The target is archaeal translation initiation factor 1A.

Target sequence: MFKKKVRAKDKSKRNSPRPGNSNEVVRVRVPREGEVIGIVEQRVGANRMIVKCLDENERNCRIPGSMRRRLWIRPGDTVIVKPWEFDGDRRGDLIFKYTPAAIDWLKRKGYIKEIVSEF

Starting minibinder sequence: SSKAAKEMLRKMRKFLALVKRFGSKNRFNEFKSILNAFVKWAAKEKDKKLIERQIKHVEESMKDLSEEILAEISEKDKKEFEKLLKQIQ

Predicted structure:
């Protein structure tokens, strides 16, 4: 069992996230209110992906330009989706991509069990 | 406001015609679905700030789809598509 990660919240991480290192588990971004975790199923356009989300909705998600240019989103990736205010059961924005280490953390903490087992 | 939503719907309908003419069938069906969902939602929504935020999502979707279409069409069609896009604004 992997543990013993003393991750002190520095008194104030005001403007700069502390650089992680490859040997430590850092705090993993969890979905905020109104956000949902999902697994990318397939690309359906240059900027669009179908994402199977934890709330069992399958959403056509837009990839914002800043993310598209900086991150390669592929089928199988675990992501955070922000559903749109209209048609949000079917549409959203893909706003974050997890690393493999973060996915392992999410599994151990119980945030993603059903989606991972089906994928 | 309802005026902003009506103006966005006008732009969306004009853009949908361009997607039909220059884009793929899949792109047309996708934007048509967005337009239909926006119409239904905007008819019931009264919160101006929500409407304005969702208008921004629609605008960004139109921009992204325009870039995808431009990357796929001939140089002749590209010049005409860009001209017609300016007329929607």
């Amino acid at each position: 069992m992997f543990k013993k990660k003393v991750r002190a919240k520095d008194k104030s991480k005001r403007n700069s996230p502390r650089p992680g290192n490859s040997n430590e588990v850092v705090r993993v971004r969890v979905p905020r209110e109104g956000e949902v975790i999902g697994i990318v199923e397939q690309r359906v356009g240059a900027n669009r992906m179908i994402v199977k989300c934890l709330d069992e909705n399958e959403r056509n998600c837009r990839i914002p330009g800043s993310m598209r240019r900086r991150l390669w989103i592929r089928p199988g990736d675990t992501v955070i989706v922000k559903p749109w205010e209209f048609d949000g059961d079917r549409r959203g924005d893909l706003i974050f991509k997890y690393t493999p280490a973060a996915i392992d953390w999410l599994k151990r903490k119980g945030y993603i069990k059903e989606i991972v087992s089906e994928f | 406001s309802s005026k902003a939503a009506k103006e966005m719907l006008r732009k969306m309908r004009k853009f949908l015609a361009l997607v039909k003419r220059f884009g793929s069938k899949n792109r047309f069906n996708e934007f048509k679905s967005i337009l239909n969902a926006f119409v239904k939602w905007a008819a019931k929504e009264k919160d101006k700030k929500l409407i304005e935020r969702q208008i921004k999502h629609v605008e960004e979707s139109m921009k992204d789809l325009s870039e995808e279409i431009l990357a796929e069409i001939s140089e002749k069609d590209k010049k005409e598509f860009e001209k017609l896009l300016k007329q929607i604004q």

Every structure and binding outcome described here is computed, not measured.

## Trial 1: V58A

Carrying V58A, the binder is predicted to hold the target more weakly than the starting design, which remains the running best. V58, in binder helix 3, rests against target F86, whereas alanine makes no lasting contact. The shorter side chain probably leaves the aromatic ring less well covered.

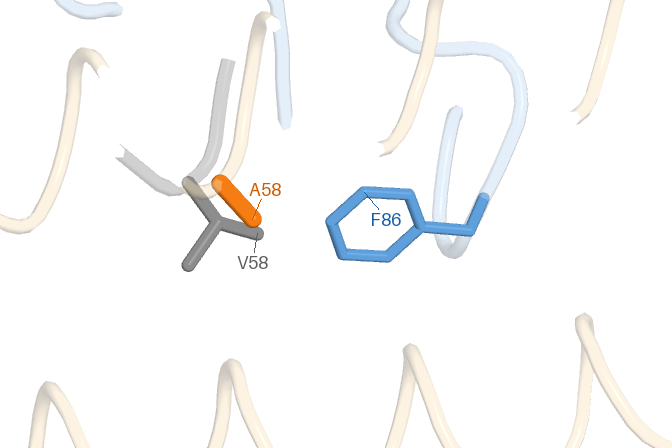
V58A beside target F86, with the old side chain in gray, the new one in orange and the target in blue. These views use one predicted model apiece and draw its polar contacts as dashes; the text follows the consensus of the predictions, so the two can differ.

## Trial 2: F38K

Introduced into the running best, F38K produces a large loss in predicted binding and is dropped. F38, in binder helix 2, also lies against target F86. The variant cannot be placed reliably on the target, so its contacts are unknown. A charged lysine is plausibly a poor replacement in this hydrophobic cluster.

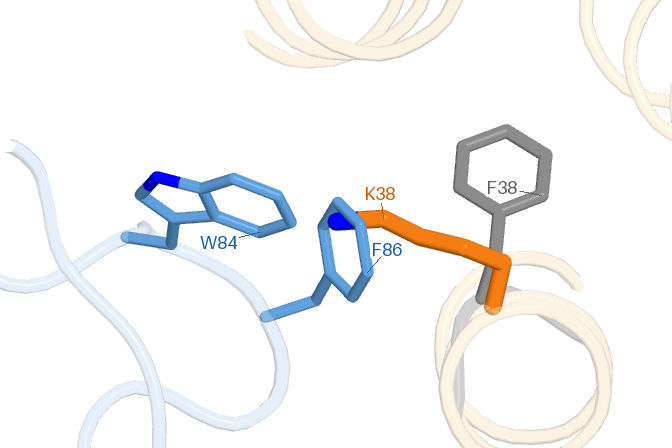
F38K laid onto the earlier design's pose, with target W84 and F86.

## Trial 3: K63E

Predicted affinity with K63E improves on the running best, and the substitution is kept. Neither side chain at this helix 3 position steadily touches the target, although binder E30 gains a hydrogen bond to target N60. The charge reversal may suit the arginine-rich target surface from a distance.

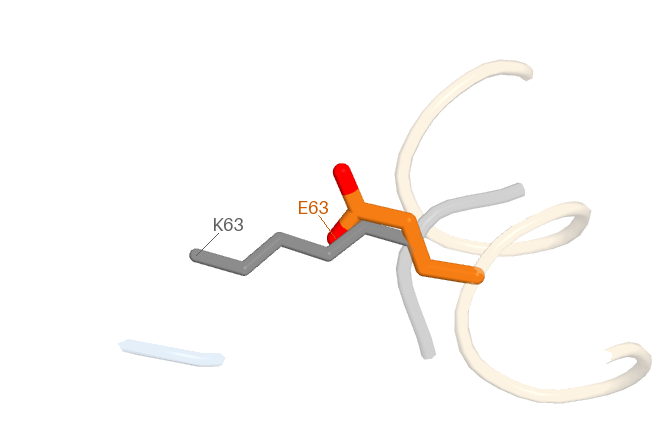
K63E, with no target residue close enough to draw.

## Trial 4: H57Y

Modelled binding by the H57Y variant falls far behind the running best, so histidine stays. H57, in binder helix 3, contacts target W84. Tyrosine keeps that contact and reaches target R62, while binder D64 loses its salt bridge to that arginine. The larger ring may disturb a charge pair worth more than the added packing.

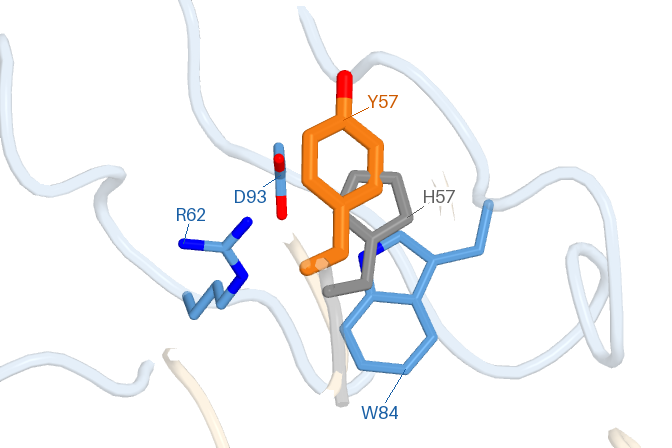
H57Y with target R62, W84 and D93.

## Trial 5: E30H

With E30H, the binder forms a weaker predicted interaction than the running best, and the substitution is discarded. E30, in binder helix 2, makes a salt bridge with target R48 and a hydrogen bond to target N60. Histidine only leans on R48, while binder R53 gains a salt bridge to target E85. Histidine may fit this spot poorly, but the contacts do not settle why.

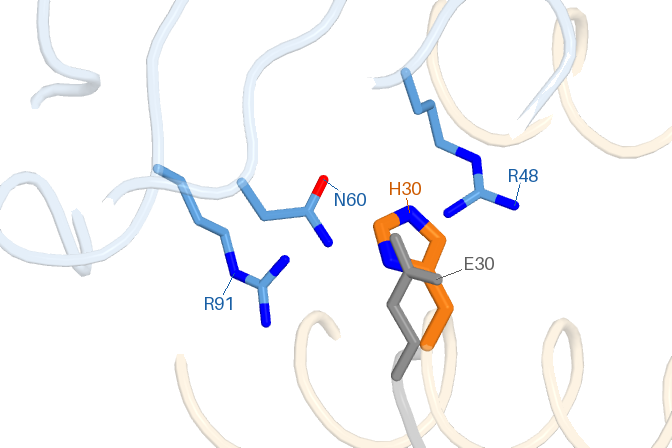
E30H with target R48, N60 and R91.

## Trial 6: D64E

In the running best, D64E causes a large loss in computed binding and is not kept. D64, in binder helix 3, forms salt bridges with target R62 and R68. Glutamate retains the R62 bridge, lies against target P64 and G65, and hydrogen-bonds to the G65 backbone. Binder E30 loses its bond to target N60, and binder E60 its packing against R62. The charge is unchanged, so the extra length probably upsets the local fit.

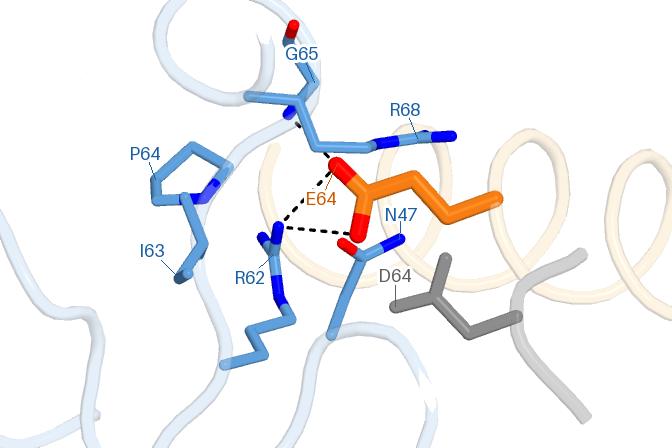
D64E with target N47, R62, P64, G65 and R68.

## Trial 7: E30Y

Predicted affinity with E30Y stays about level with the running best, which is retained. Tyrosine trades the glutamate's salt bridge and hydrogen bond for packing against the same target residues, R48 and N60. Binder E60 also stops resting on target R62. The broad ring may compensate in a way that histidine cannot, so negative charge seems optional here.

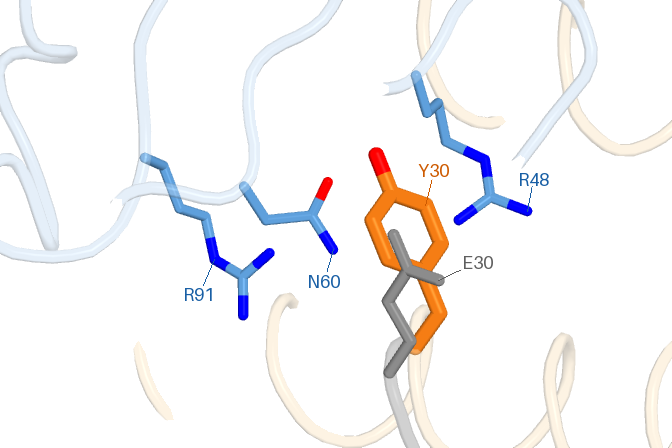
E30Y with target R48, N60 and R91.

## Trial 8: I34M

Computed binding by the I34M variant surpasses that of the running best, and I34M joins K63E. In binder helix 2, isoleucine touches target F86 and R91, and methionine reaches target W84 as well. Binder W41 gains a hydrogen bond to the backbone of target E85, although binder E60 loses its packing against target R62. The flexible, unbranched side chain probably follows the aromatic surface more closely.

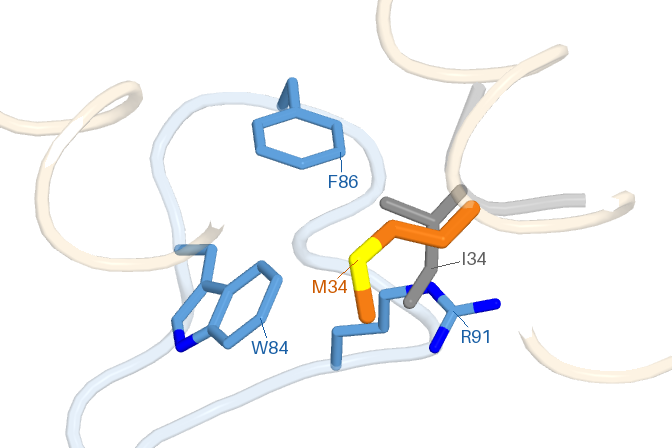
I34M with target W84, F86 and R91.

## Trial 9: E67W

Carrying E67W, the binder roughly matches the running best in predicted binding, and glutamate stays. E67, in binder helix 3, forms a salt bridge with target R68, while tryptophan finds no stable partner. That bridge appears to add little, as is common for charge pairs exposed to water.

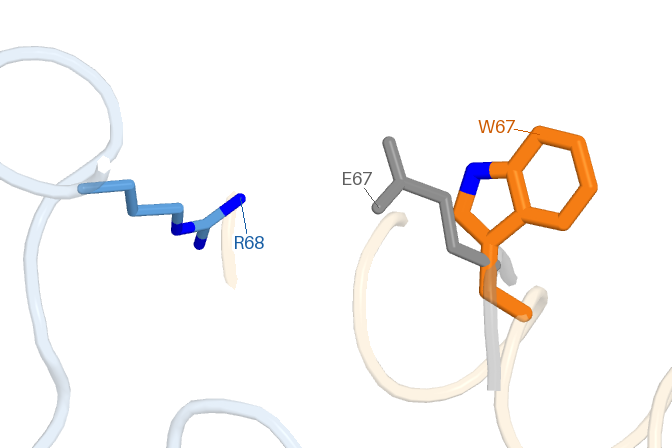
E67W with target R68.

## Trial 10: V58M

Introduced into the running best, V58M sharply reduces predicted binding and is dropped. Both valine and methionine touch target F86, so the contacts alone do not explain the loss. Together with V58A, the result suggests a space sized for valine, which alanine underfills and methionine crowds.

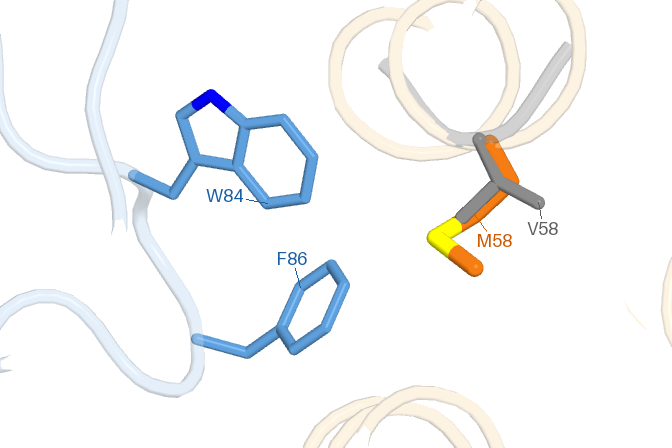
V58M with target W84 and F86.

## Trial 11: K76E

Expected affinity with K76E shows no real departure from the running best, so lysine stays. Neither residue at this site in binder helix 4 maintains contact with the target. The same charge reversal helps at binder position 63, which suggests that location matters more than net charge.

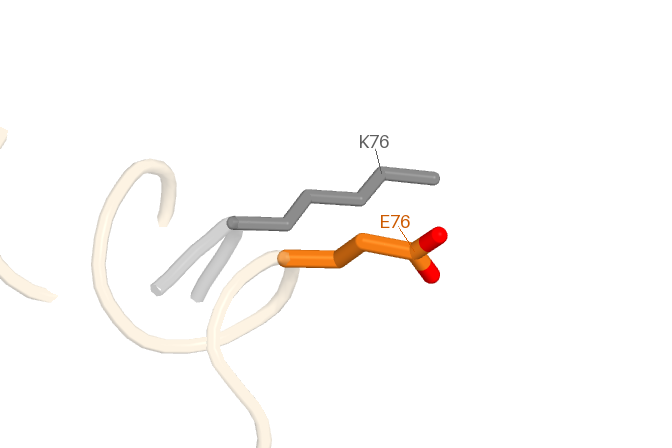
K76E, with no target residue near enough to show.

## Trial 12: L65Y

Predicted binding by the L65Y variant exceeds that of the running best, and L65Y is carried forward with K63E and I34M. L65, in binder helix 3, has no persistent target contact, but tyrosine lies against target R48. Binder E68 also gains contact with target G45. Aromatic rings pair well with arginine, which may outweigh the loss of binder E30's hydrogen bond to target N60 and binder D64's salt bridge to target R68.

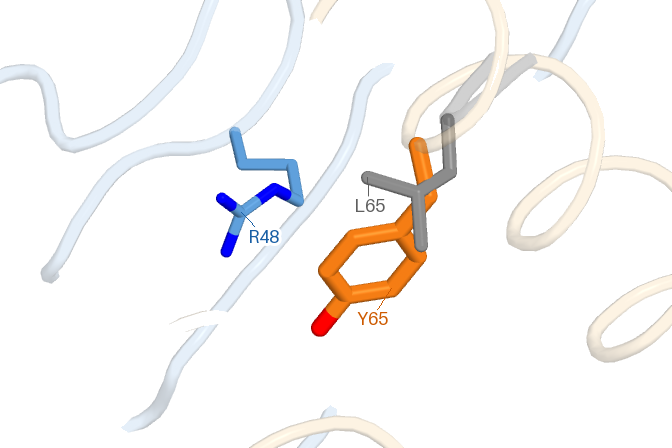
L65Y with target R48.

## Trial 13: E68R

With E68R, the binder's modelled interaction is far weaker than that of the running best, and the substitution is discarded. E68, in binder helix 3, touches target G45, hydrogen-bonds to the backbone of target A46 and forms a salt bridge with target R48. Arginine only grazes target V44 and G45. Binder A37, E60 and D64 also lose contacts with target F86, G65 and N47, respectively. Repulsion from R48 probably unsettles the wider interface.

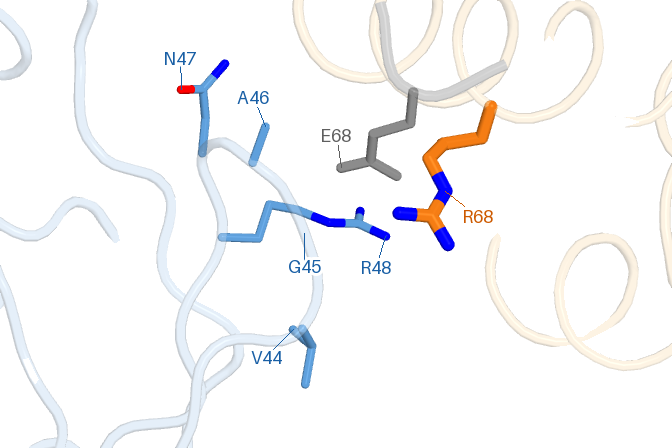
E68R with target V44, G45, A46, N47 and R48.

## Trial 14: K32R

Placed in the running best, K32R produces essentially no change in predicted binding and is not kept. This substitution in binder helix 2 preserves the positive charge, and neither side chain steadily engages the target, so there is presumably little to gain or lose.

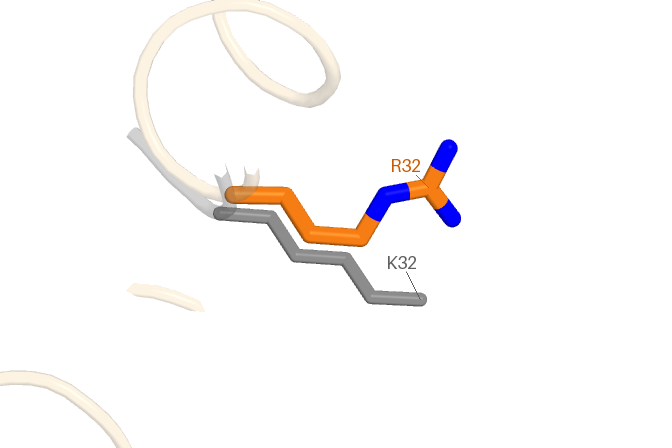
K32R, with no target residue within drawing range.

## Trial 15: A37Y

Computed affinity with A37Y declines steeply from the running best, so alanine stays. A37, in binder helix 2, sits against target F86 and D87. Tyrosine keeps D87 and reaches target R90, but loses F86. Its ring is probably too bulky for the close approach that a methyl group allows.

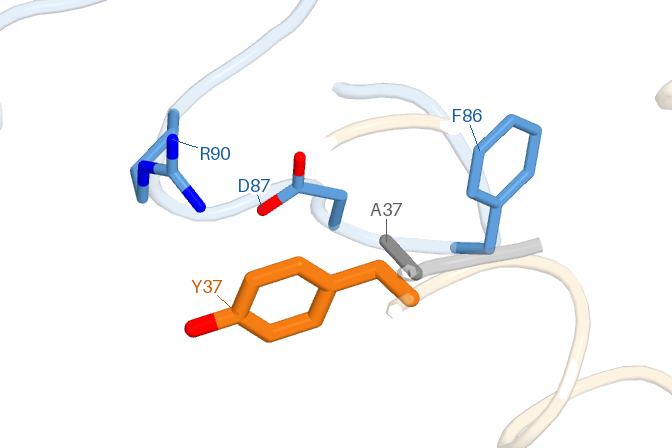
A37Y with target F86, D87 and R90.

## Trial 16: E75P

Predicted binding by the E75P variant resembles that of the running best, which is retained. Neither residue at this position in binder helix 4 holds a target contact. Proline can disrupt a helix, but any disturbance here seems to spare the interface.

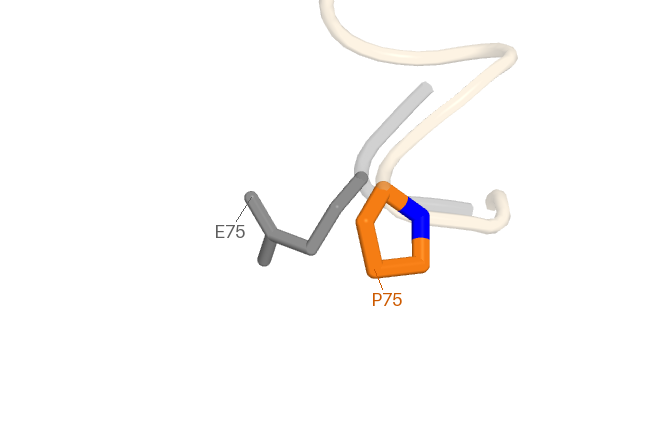
E75P, with no target residue close enough to appear.

## Trial 17: E60G

Carrying E60G, the binder is predicted to bind about as well as the running best, and the substitution is not adopted. E60, in binder helix 3, lies along target R62, forms a salt bridge with it and hydrogen-bonds to the backbone of target G65. Glycine instead bonds to R62 through its own backbone. Binder D64 leaves target N47 and replaces binder E67 as the salt-bridge partner of target R68. These rearrangements may offset the missing side chain.

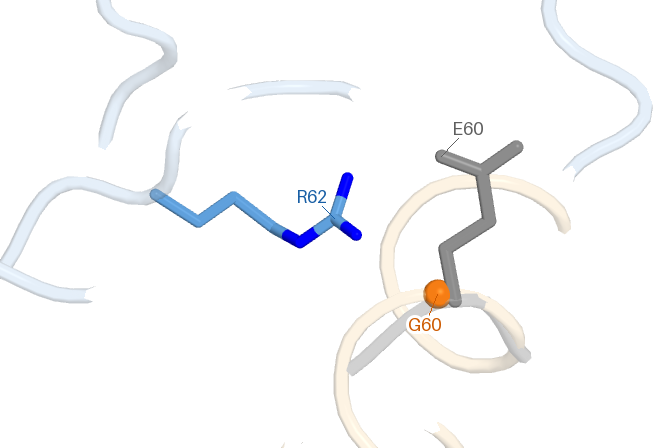
E60G with target R62, the old binder laid onto the new pose.

## The overall best design

The best design combines K63E, I34M and L65Y. Its predicted binding is far better than that of the starting design, and its interface is modelled with confidence.

Final sequence: SSKAAKEMLRKMRKFLALVKRFGSKNRFNEFKSMLNAFVKWAAKEKDKKLIERQIKHVEESMEDYSEEILAEISEKDKKEFEKLLKQIQ

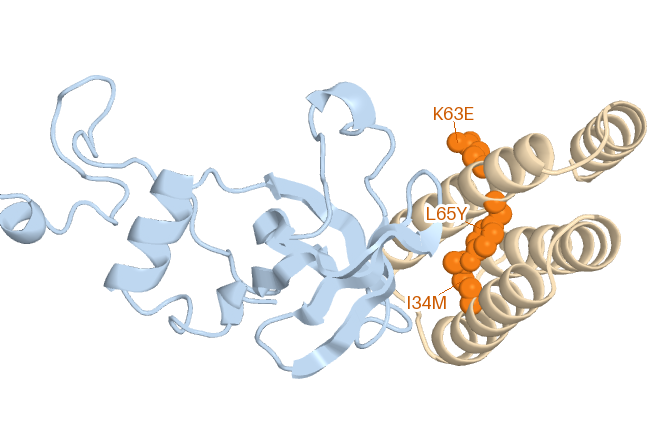
The final complex, with the target in pale blue, the binder in pale orange and the side chains changed by K63E, I34M and L65Y as orange spheres.

## What this target wants from a binder

The predictions favor a closely fitted hydrophobic cluster around target W84 and F86. On the binder, this means flexible methionine at 34, small alanine at 37, aromatic phenylalanine at 38 and compact valine at 58, with histidine preferred to tyrosine at 57. Binder W41 and Q54 add hydrogen bonds to the backbone of the same target loop, though no substitution tests them.

Around target R48 and R62, the predictions favor acidic and aromatic binder residues: short aspartate at 64, glutamate at 68 and tyrosine at 65. Glutamate is preferred to lysine at 63 despite making no steady contact. Position 30 accepts glutamate or tyrosine better than histidine, while 32, 60, 67, 75 and 76 tolerate the substitutions tried.

The changes to avoid, by these predictions, are positive charge at binder positions 38 and 68, extra bulk at 37 and 57, a longer acid at 64, and either a smaller or a longer side chain at 58.